The binder, an 80-residue minibinder, lay across a surface made mostly of loops on a glycosyltransferase family 1 protein from Flavobacterium. That surface mixed acidic side chains with aromatic and aliphatic ones, and two binder helices faced it. All structures and outcomes here come from prediction, not from experiment.

Target sequence: MKSIVFDIRNYDTNVPMDDYDIICVEEIQNKYDTVACSFVTADVVDRIRLHRVKIKFEWLDSATNLTVDNFLFVQESNMLFFNSPYQWGVIDIANKILKRREDAFYLPTIYRYDNFILVHDELYAESVKYNGERIDNVPIDPPYEMKEYEDRIEYNSPVYGHHILKTC

Starting binder sequence: MTEREKKLEALYAVTGFRPRNLGKKMERAERFRARLEAAGGGEKAESLKALLRKAQKKVRIVATFIARSFSIEYSKIMAL

Predicted complex (target, then binder):
């Protein structure tokens, strides 16, 4: 059974170290003014170390203190999901690739289900394959109730509407 | 607690929408605006303008959602 081990170091300046495999810049098109960073080493282990990836996160406007709770490892695909206040994404650990980086409204959450990953951001939900590919994406209107079915999640807000998120 | 924070708390109590979400987006836009005002122009200023526009767009999206969902005047939300 694979597990993952993290070494996380957070800084309140943009430290100019280049010992990383992947760089994840908050707002990739405007990386000129990043002001802080975090360095993450992720080791995938199954009796021995199978993979290691080193990631530098660069932050646009203030330091972000990453912890292990910002990461969700999907052992079946070797995909590492991550979140921070204004983004979420997917890292392909085996190939050392930043597979996805998506802007978020604030504090997206990532949940593992038996056959998919669920991402909640303030105003949308996204179902994601274990390999990081989108299945479906729908608006959600808090406050809402959600009901889980075999092939979908239904979001119901008595005032704001009904939305169906496919999960397969 | 600042006057803005008090007004945001009152808004969020009525709407049930997490108070820090709109305020945090406004704060981020204000930080980019301050950096833009401090910039001397050129490539740095153009990058900051783009970041500011994106941050302000997120504020407008949330404000529009709140105005529509709770029948509150948009201008009232944006005046926070």
């Amino acid at each position: 059974m694979k597990s993952i081990v993290f070494d996380i170091r957070n800084y309140d300046t943009n430290v100019p170290m280049d010992d990383y495999d992947i760089i994840c810049v908050e707002e990739i098109q405007n990386k000129y003014d990043t002001v802080a960073c975090s360095f993450v080493t992720a080791d995938v282990v199954d009796r021995i170390r199978l993979h290691r990836v080193k990631i530098k996160f660069e932050w646009l406007d203030s330091a972000t203190n990453l912890t292990v709770d910002n990461f969700l490892f999907v052992q079946e695909s070797n995909m590492l999901f991550f979140n921070s206040p204004y983004q979420w994404g997917v890292i392909d650990i085996a190939n050392k690739i930043l597979k996805r980086r998506e802007d978020a409204f604030y504090l997206p959450t990532i949940y593992r289900y038996d056959n998919f990953i669920l991402v909640h951001d303030e105003l949308y939900a996204e179902s994601v394959k274990y390999n990081g590919e989108r299945i479906d994406n729908v608006p959600i209107d808090p406050p809402y109730e959600m009901k889980e079915y075999e092939d979908r999640i239904e979001y119901n807000s008595p005032v704001y509407g009904h939305h169906i998120l496919k999960t397969c | 607690m600042t006057e803005r924070e008090k007004k945001l708390e009152a808004l969020y109590a009525v709407t049930g929408f997490r108070p820090r979400n709109l305020g945090k987006k406004m704060e981020r836009a204000e930080r980019f605006r301050a950096r833009l005002e401090a910039a001397g122009g050129g490539e740095k200023a153009e990058s900051l303008k783009a970041l500011l526009r994106k941050a302000q767009k997120k504020v407008r999206i949330v404000a529009t959602f709140i105005a529509r969902s709770f029948s509150i005047e948009y201008s009232k939300i944006m005046a926070l």

Each step made one or more substitutions in the best binder so far, called the parent sequence, and was compared with it.

## Step 1: S47R

S47, in the binder's second helix, only grazed target N30 and Y32. With arginine there, the design ranked worse. The model could not place the variant reliably, so the contacts offered no explanation, though the longer side chain may have lacked room.

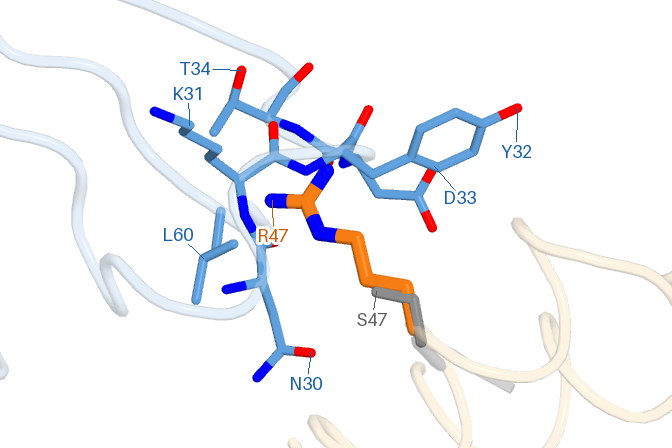
S47R laid onto the parent pose near target N30, Y32 and D33, with the old side chain gray, the new one orange and target residues blue. These views use one predicted model apiece and draw its polar contacts as dashes; some don't hold up in repeat predictions, and the text doesn't count them.

## Step 2: R31L

R31, in the first helix, formed a salt bridge with target D61. Leucine was predicted to be deleterious, and the binder's position became uncertain. Leucine cannot pair with a carboxylate, so losing the bridge was the likely cause.

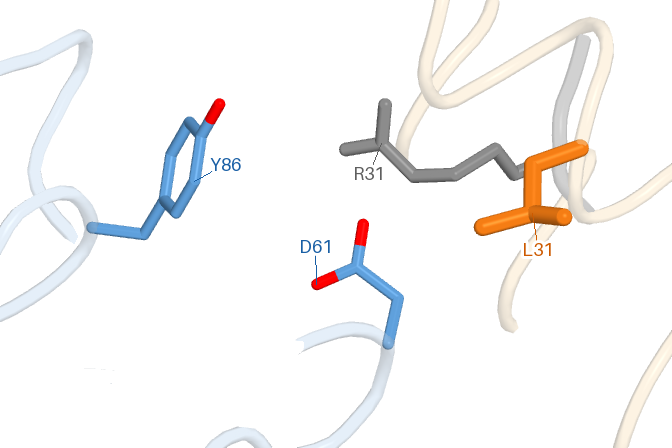
R31L laid onto the parent pose, with target D61 and Y86.

## Step 3: S69W

S69, in the second helix, made slight contact with target Y160. Tryptophan was predicted to be neutral, and the parent sequence stayed. The ring rested against target P158 and V159, so there seemed to be room for bulk but no reward for it.

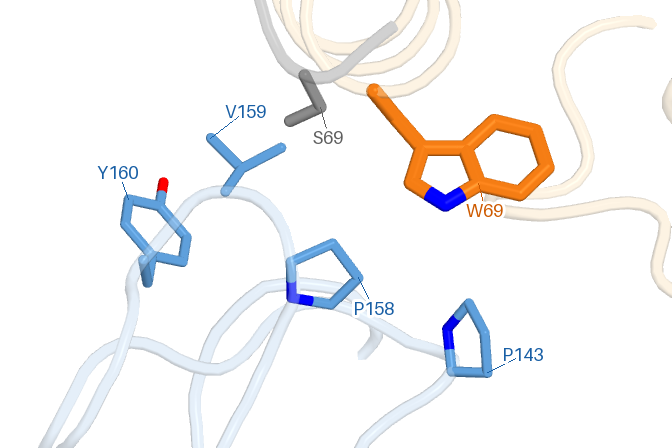
S69W among target P143, P158, V159 and Y160.

## Step 4: K44R

K44, in the second helix, lay against target D33. The arginine variant ranked about the same and was not kept. R44 formed a salt bridge with D33, while binder F17 and F32 lost contact with target P142 and D61, respectively. Gains and losses may have cancelled.

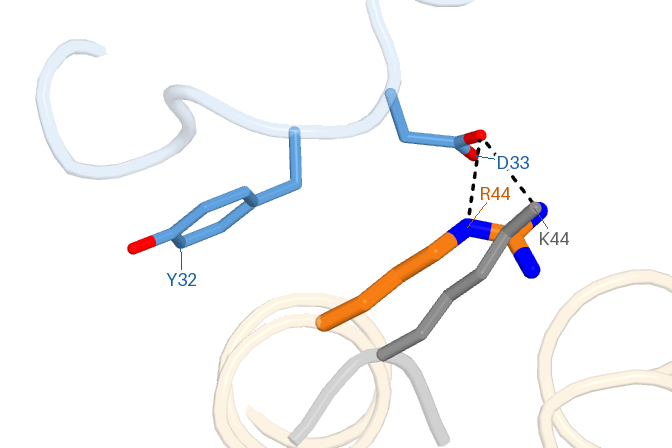
K44R beside target Y32 and D33.

## Step 5: K25M

K25, in the first helix, touched target F105, hydrogen-bonded to its backbone and formed a salt bridge with target E122. Methionine came out far ahead in the prediction, and the variant became the parent sequence.

M25 nestled against target F105 and Y106. Binder K58 gained a salt bridge with target D103 and contact with F105, while a few contacts with target D61 and D33 were lost. Burying a charge costs it its water, so a flexible nonpolar chain probably suited this aromatic patch better, even at the price of a salt bridge.

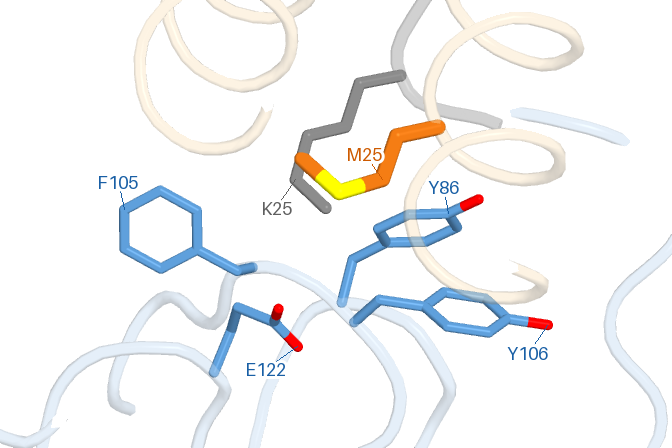
K25M with target Y86, F105, Y106 and E122.

## Step 6: Y12R

Y12, in the first helix, had no lasting contact with the target. Arginine left predicted affinity about level and was not adopted. It did not engage the target either, which probably explains the indifference, although binder S69 gained a hydrogen bond to target D141.

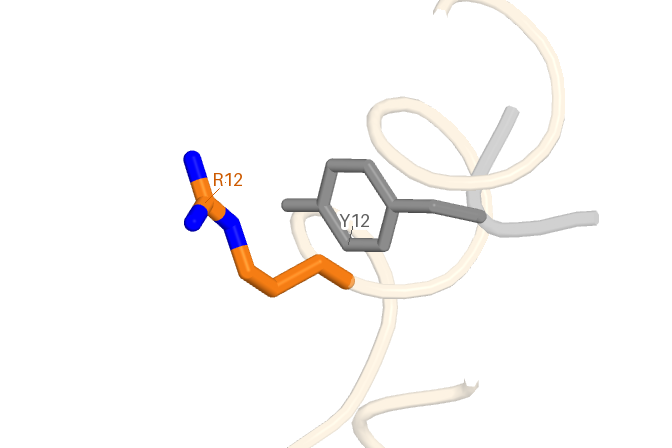
Y12R, with the old binder laid onto the new pose and no target residue close enough to draw.

## Step 7: R31Q/S47D/F70P

In the parent sequence, R31 paired with target D61, S47 hydrogen-bonded to target N30 and D33, and F70, in the second helix, touched target P143. The variant ranked far worse.

The binder shifted. Q31 and D47 kept only faint contacts, P70 met target P158, and binder R28 also lost its bridge to D61. Removing a positive charge, adding a negative one near an acidic loop and putting proline in a helix could each have contributed.

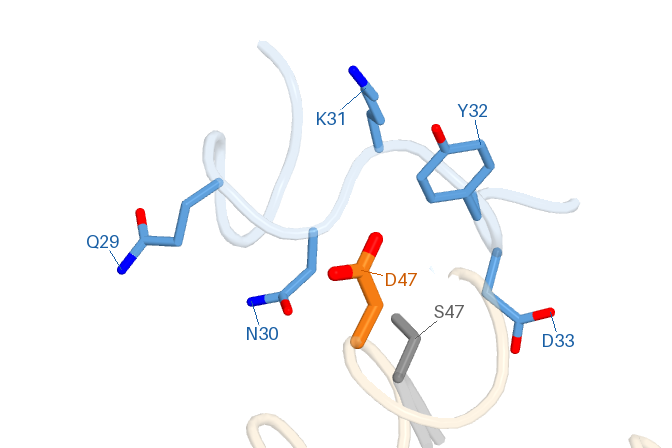
S47D near target Q29, N30, Y32 and D33.

## Step 8: R31N/K54D/F65H

R31 bridged to target D61. In the second helix, K54 bridged to target E27 and D103, and F65 lay against target L123, D141, V159 and Y160. Predicted affinity was lower after the three substitutions.

N31 no longer reached D61, and D54 sat close to the like charge of D103. H65 kept the phenylalanine's neighbours and added a hydrogen bond to Y160. The lost charge pairs were the likelier culprits, though the effects could not be separated.

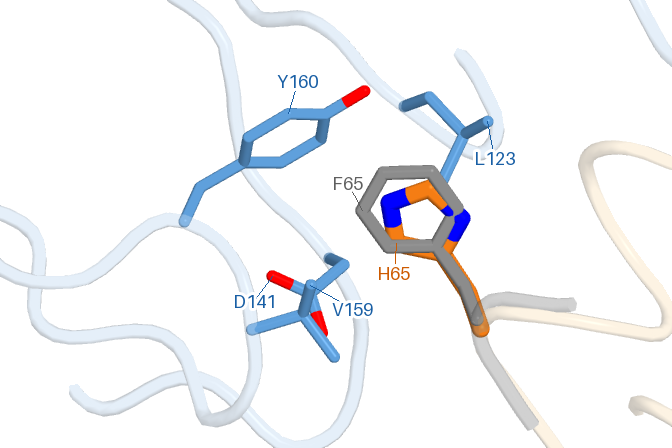
F65H with target L123, D141, V159 and Y160.

## Step 9: R31K/I61E/S69A

R31 paired with target D61, I61 in the second helix rested on target F105, and S69 brushed target P142, P143, P158 and V159. This combination came out behind in the prediction.

K31 touched D61 without a salt bridge, E61 lay against F105, and A69 touched P158. Lysine apparently did not reproduce arginine's pairing, and a carboxylate is a poor partner for an aromatic face. Either could have accounted for the decline.

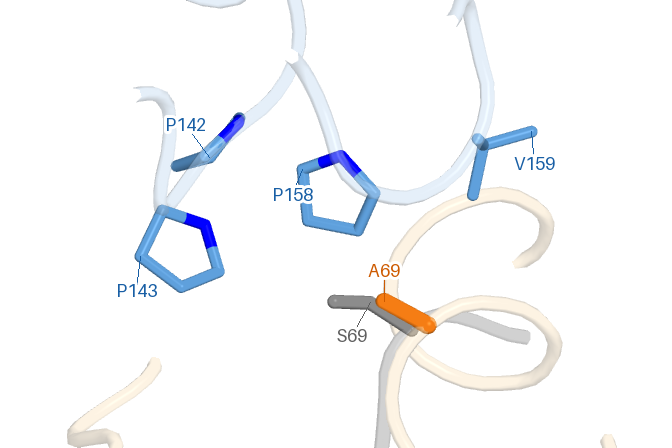
S69A beside target P142, P143, P158 and V159.

## Step 10: F17M/R35I/V62F

In the first helix, F17 touched target P142 and R35 hydrogen-bonded to the backbone of target D33 and L60. V62, in the second, contacted target F105 and E122. The variant ranked far worse.

No dependable arrangement of the complex emerged. Isoleucine cannot make arginine's side-chain hydrogen bonds, and phenylalanine may have crowded the valine's site, but neither was tested alone.

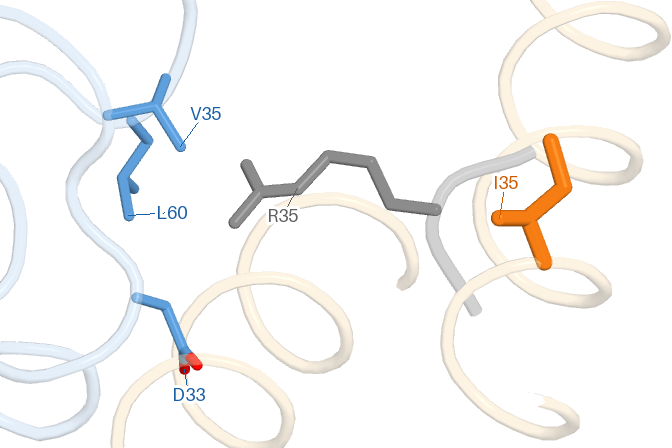
R35I laid onto the parent pose, with target D33, V35 and L60.

## Step 11: V14L/L36A/F65H

V14 and L36, both in the first helix, had no persistent target contact, while F65 lay against target L123, D141, V159 and Y160. Predicted affinity was higher, and all three substitutions were carried forward.

L14 reached target P143, A36 stayed clear of the interface, and H65 again hydrogen-bonded to Y160. Binder F17 left target P142, while binder R18 gained a hydrogen bond to that proline's backbone and a salt bridge with target E122. These new contacts plausibly helped, but no single substitution could be credited. F65H had also appeared in step 8, so one substitution can sit in both a better and a worse combination.

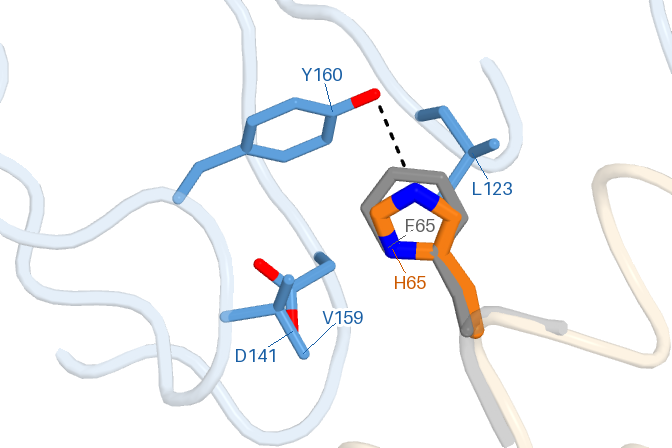
F65H among target L123, D141, V159 and Y160.

## Step 12: L14M/R28F/L51F

L14 touched target P143. R28, in the first helix, bridged to target E26 and D61 and lay against target L60 and Y86. L51, in the second, contacted target E27, N30 and L60. Together the substitutions were predicted to be strongly deleterious.

The model found no trustworthy placement. An uncharged ring between two carboxylates was a plausible cause, as was extra bulk at position 51.

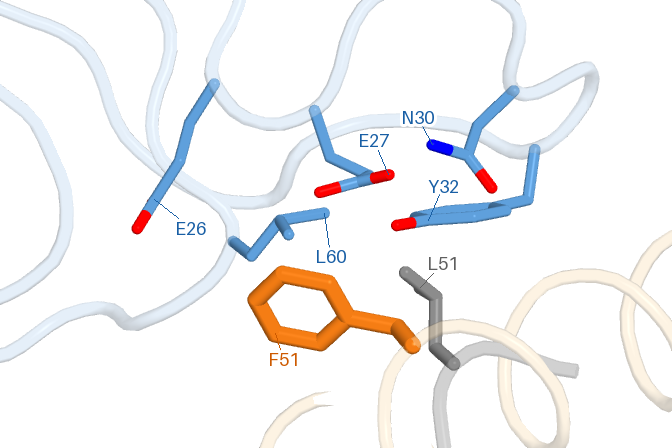
L51F laid onto the parent pose, with target E26, E27, N30, Y32 and L60.

## Step 13: R28S/S47W/S69I

R28 paired with target E26 and D61, and S47 grazed target N30. S69 hydrogen-bonded to target D141 and the P142 backbone, and touched target P158. The variant came out far behind in the prediction.

Its position on the target was unresolved. Serine lacks the reach and charge to replace R28, and tryptophan, like arginine earlier, may have been too large at 47. Isoleucine also removed the hydroxyl at 69, leaving the blame undivided.

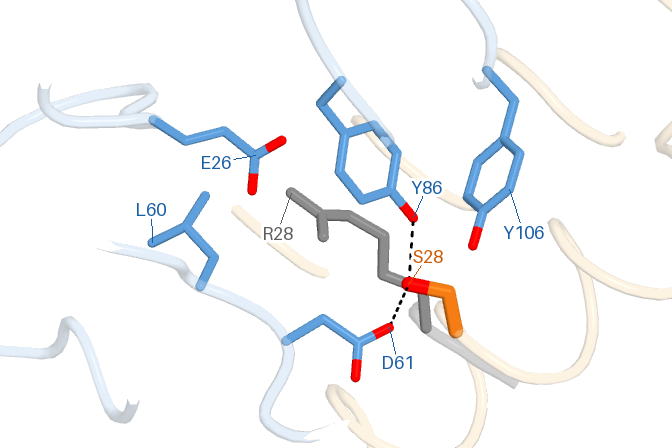
R28S with target E26, L60, D61 and Y86.

## Step 14: L51Y/I72L/E73L

All three positions lay in the second helix. L51 contacted target E27, N30 and L60, I72 touched target P158 and V159, and E73 touched target P143 and P158. Predicted affinity was much lower for the variant.

The binder moved, with Y51 against target D33 and L60, L72 retaining only V159, and L73 out of contact. Binder L14 lost P143, and binder R18 lost its bonds to target E122 and P142. The larger ring at 51 may have displaced the helix, though the other substitutions could have contributed.

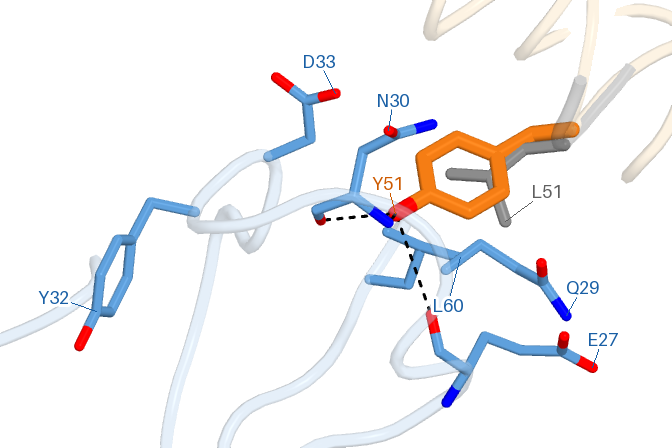
L51Y near target E27, N30, D33 and L60.

## Step 15: K54E

K54 lay against target E27 and formed salt bridges with it and with target D103. Reversing the charge made the design rank far worse.

E54 sat against target I28 and Q29 instead, and the distant binder residues L14 and R18 lost contacts too. Repulsion from the two carboxylates probably unsettled the wider interface, consistent with the aspartate in step 8.

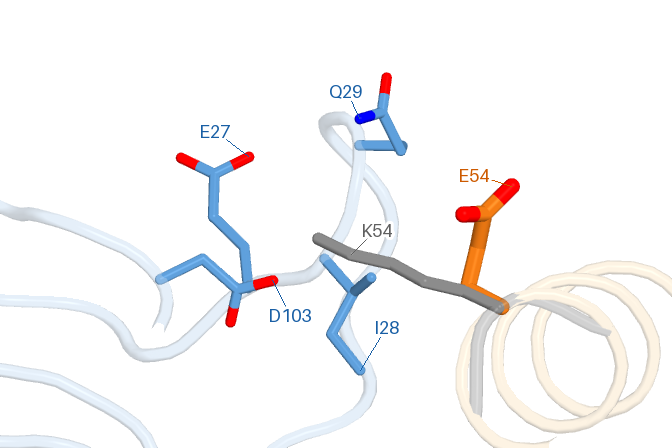
K54E with target E27, I28, Q29 and D103.

## Step 16: P19L

P19, in the first helix, made no sustained contact with the target. Leucine was predicted to be beneficial and entered the parent sequence.

L19 made no such contact either, and binder S69 lost its hydrogen bond to target D141, so the contacts did not explain the gain. Proline lacks the backbone hydrogen that a helix needs, and replacing it may have steadied the helix carrying R18 and M25.

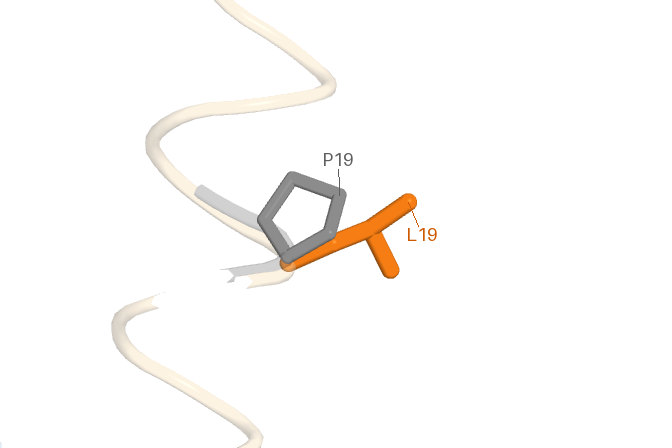
P19L, with no target residue close enough to draw.

## Step 17: R18M/R28F/R68E

R18 bridged to target E122 and hydrogen-bonded to the target P142 backbone. R28 paired with target E26 and D61, and R68, in the second helix, touched target V159. The set was predicted to be strongly deleterious.

The binder could not be placed with any certainty. Removing three positive charges and adding a negative one probably mismatched this acidic surface, though their separate shares were unknown.

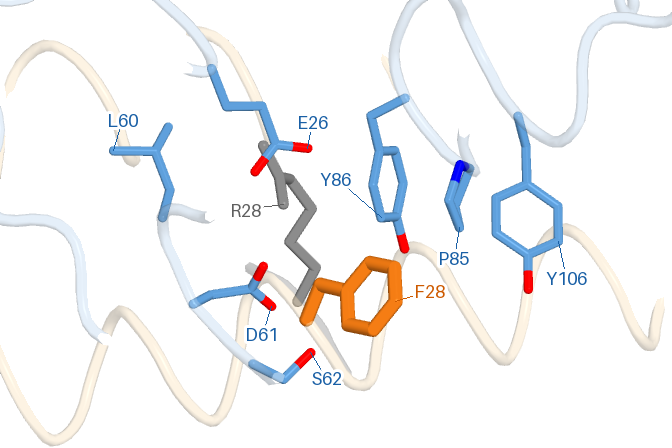
R28F laid onto the parent pose, with target E26, L60, D61 and Y86.

## What the predictions favored

The best design was the one from step 16, carrying V14L/P19L/K25M/L36A/F65H. It ranked far better than the start, and its interface was predicted with confidence.

Final binder sequence: MTEREKKLEALYALTGFRLRNLGKMMERAERFRARAEAAGGGEKAESLKALLRKAQKKVRIVATHIARSFSIEYSKIMAL

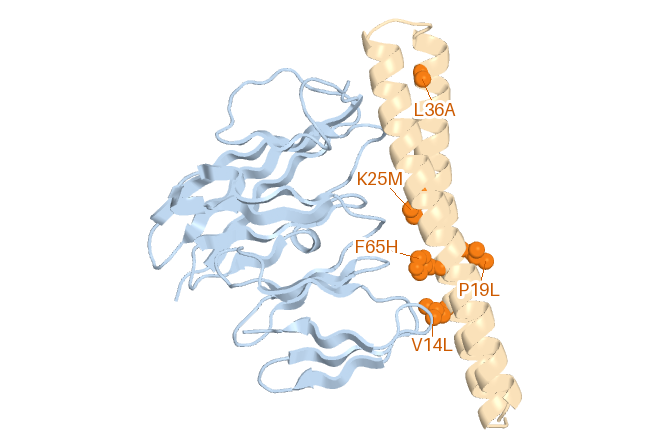
The final complex, with the target pale blue, the binder pale orange and the side chains that differ from the start as orange spheres.

The predictions favored positive binder side chains facing the target's acids. Single substitutions supported R31 opposite target D61 and K54 between target E27 and D103. R28 at target E26 and D61, R18 at target E122 and K58 at target D103 fitted the same pattern, with less direct evidence. At 44, either lysine or arginine served.

At target F105 and Y106, the predictions strongly preferred methionine to lysine at binder position 25, with nonpolar I61 and V62 alongside. Binder L14 against target P142 and P143, and H65 hydrogen-bonded to target Y160, belonged to a favorable combination. Leucine was preferred to proline at 19, away from the interface.

The changes to avoid, by these predictions, were an acid at binder position 54, loss of arginine at 31, and probably a large residue at 47. Replacing R28 or R35, or putting an aromatic ring at 51, also looked unfavorable, although these were seen only in combinations.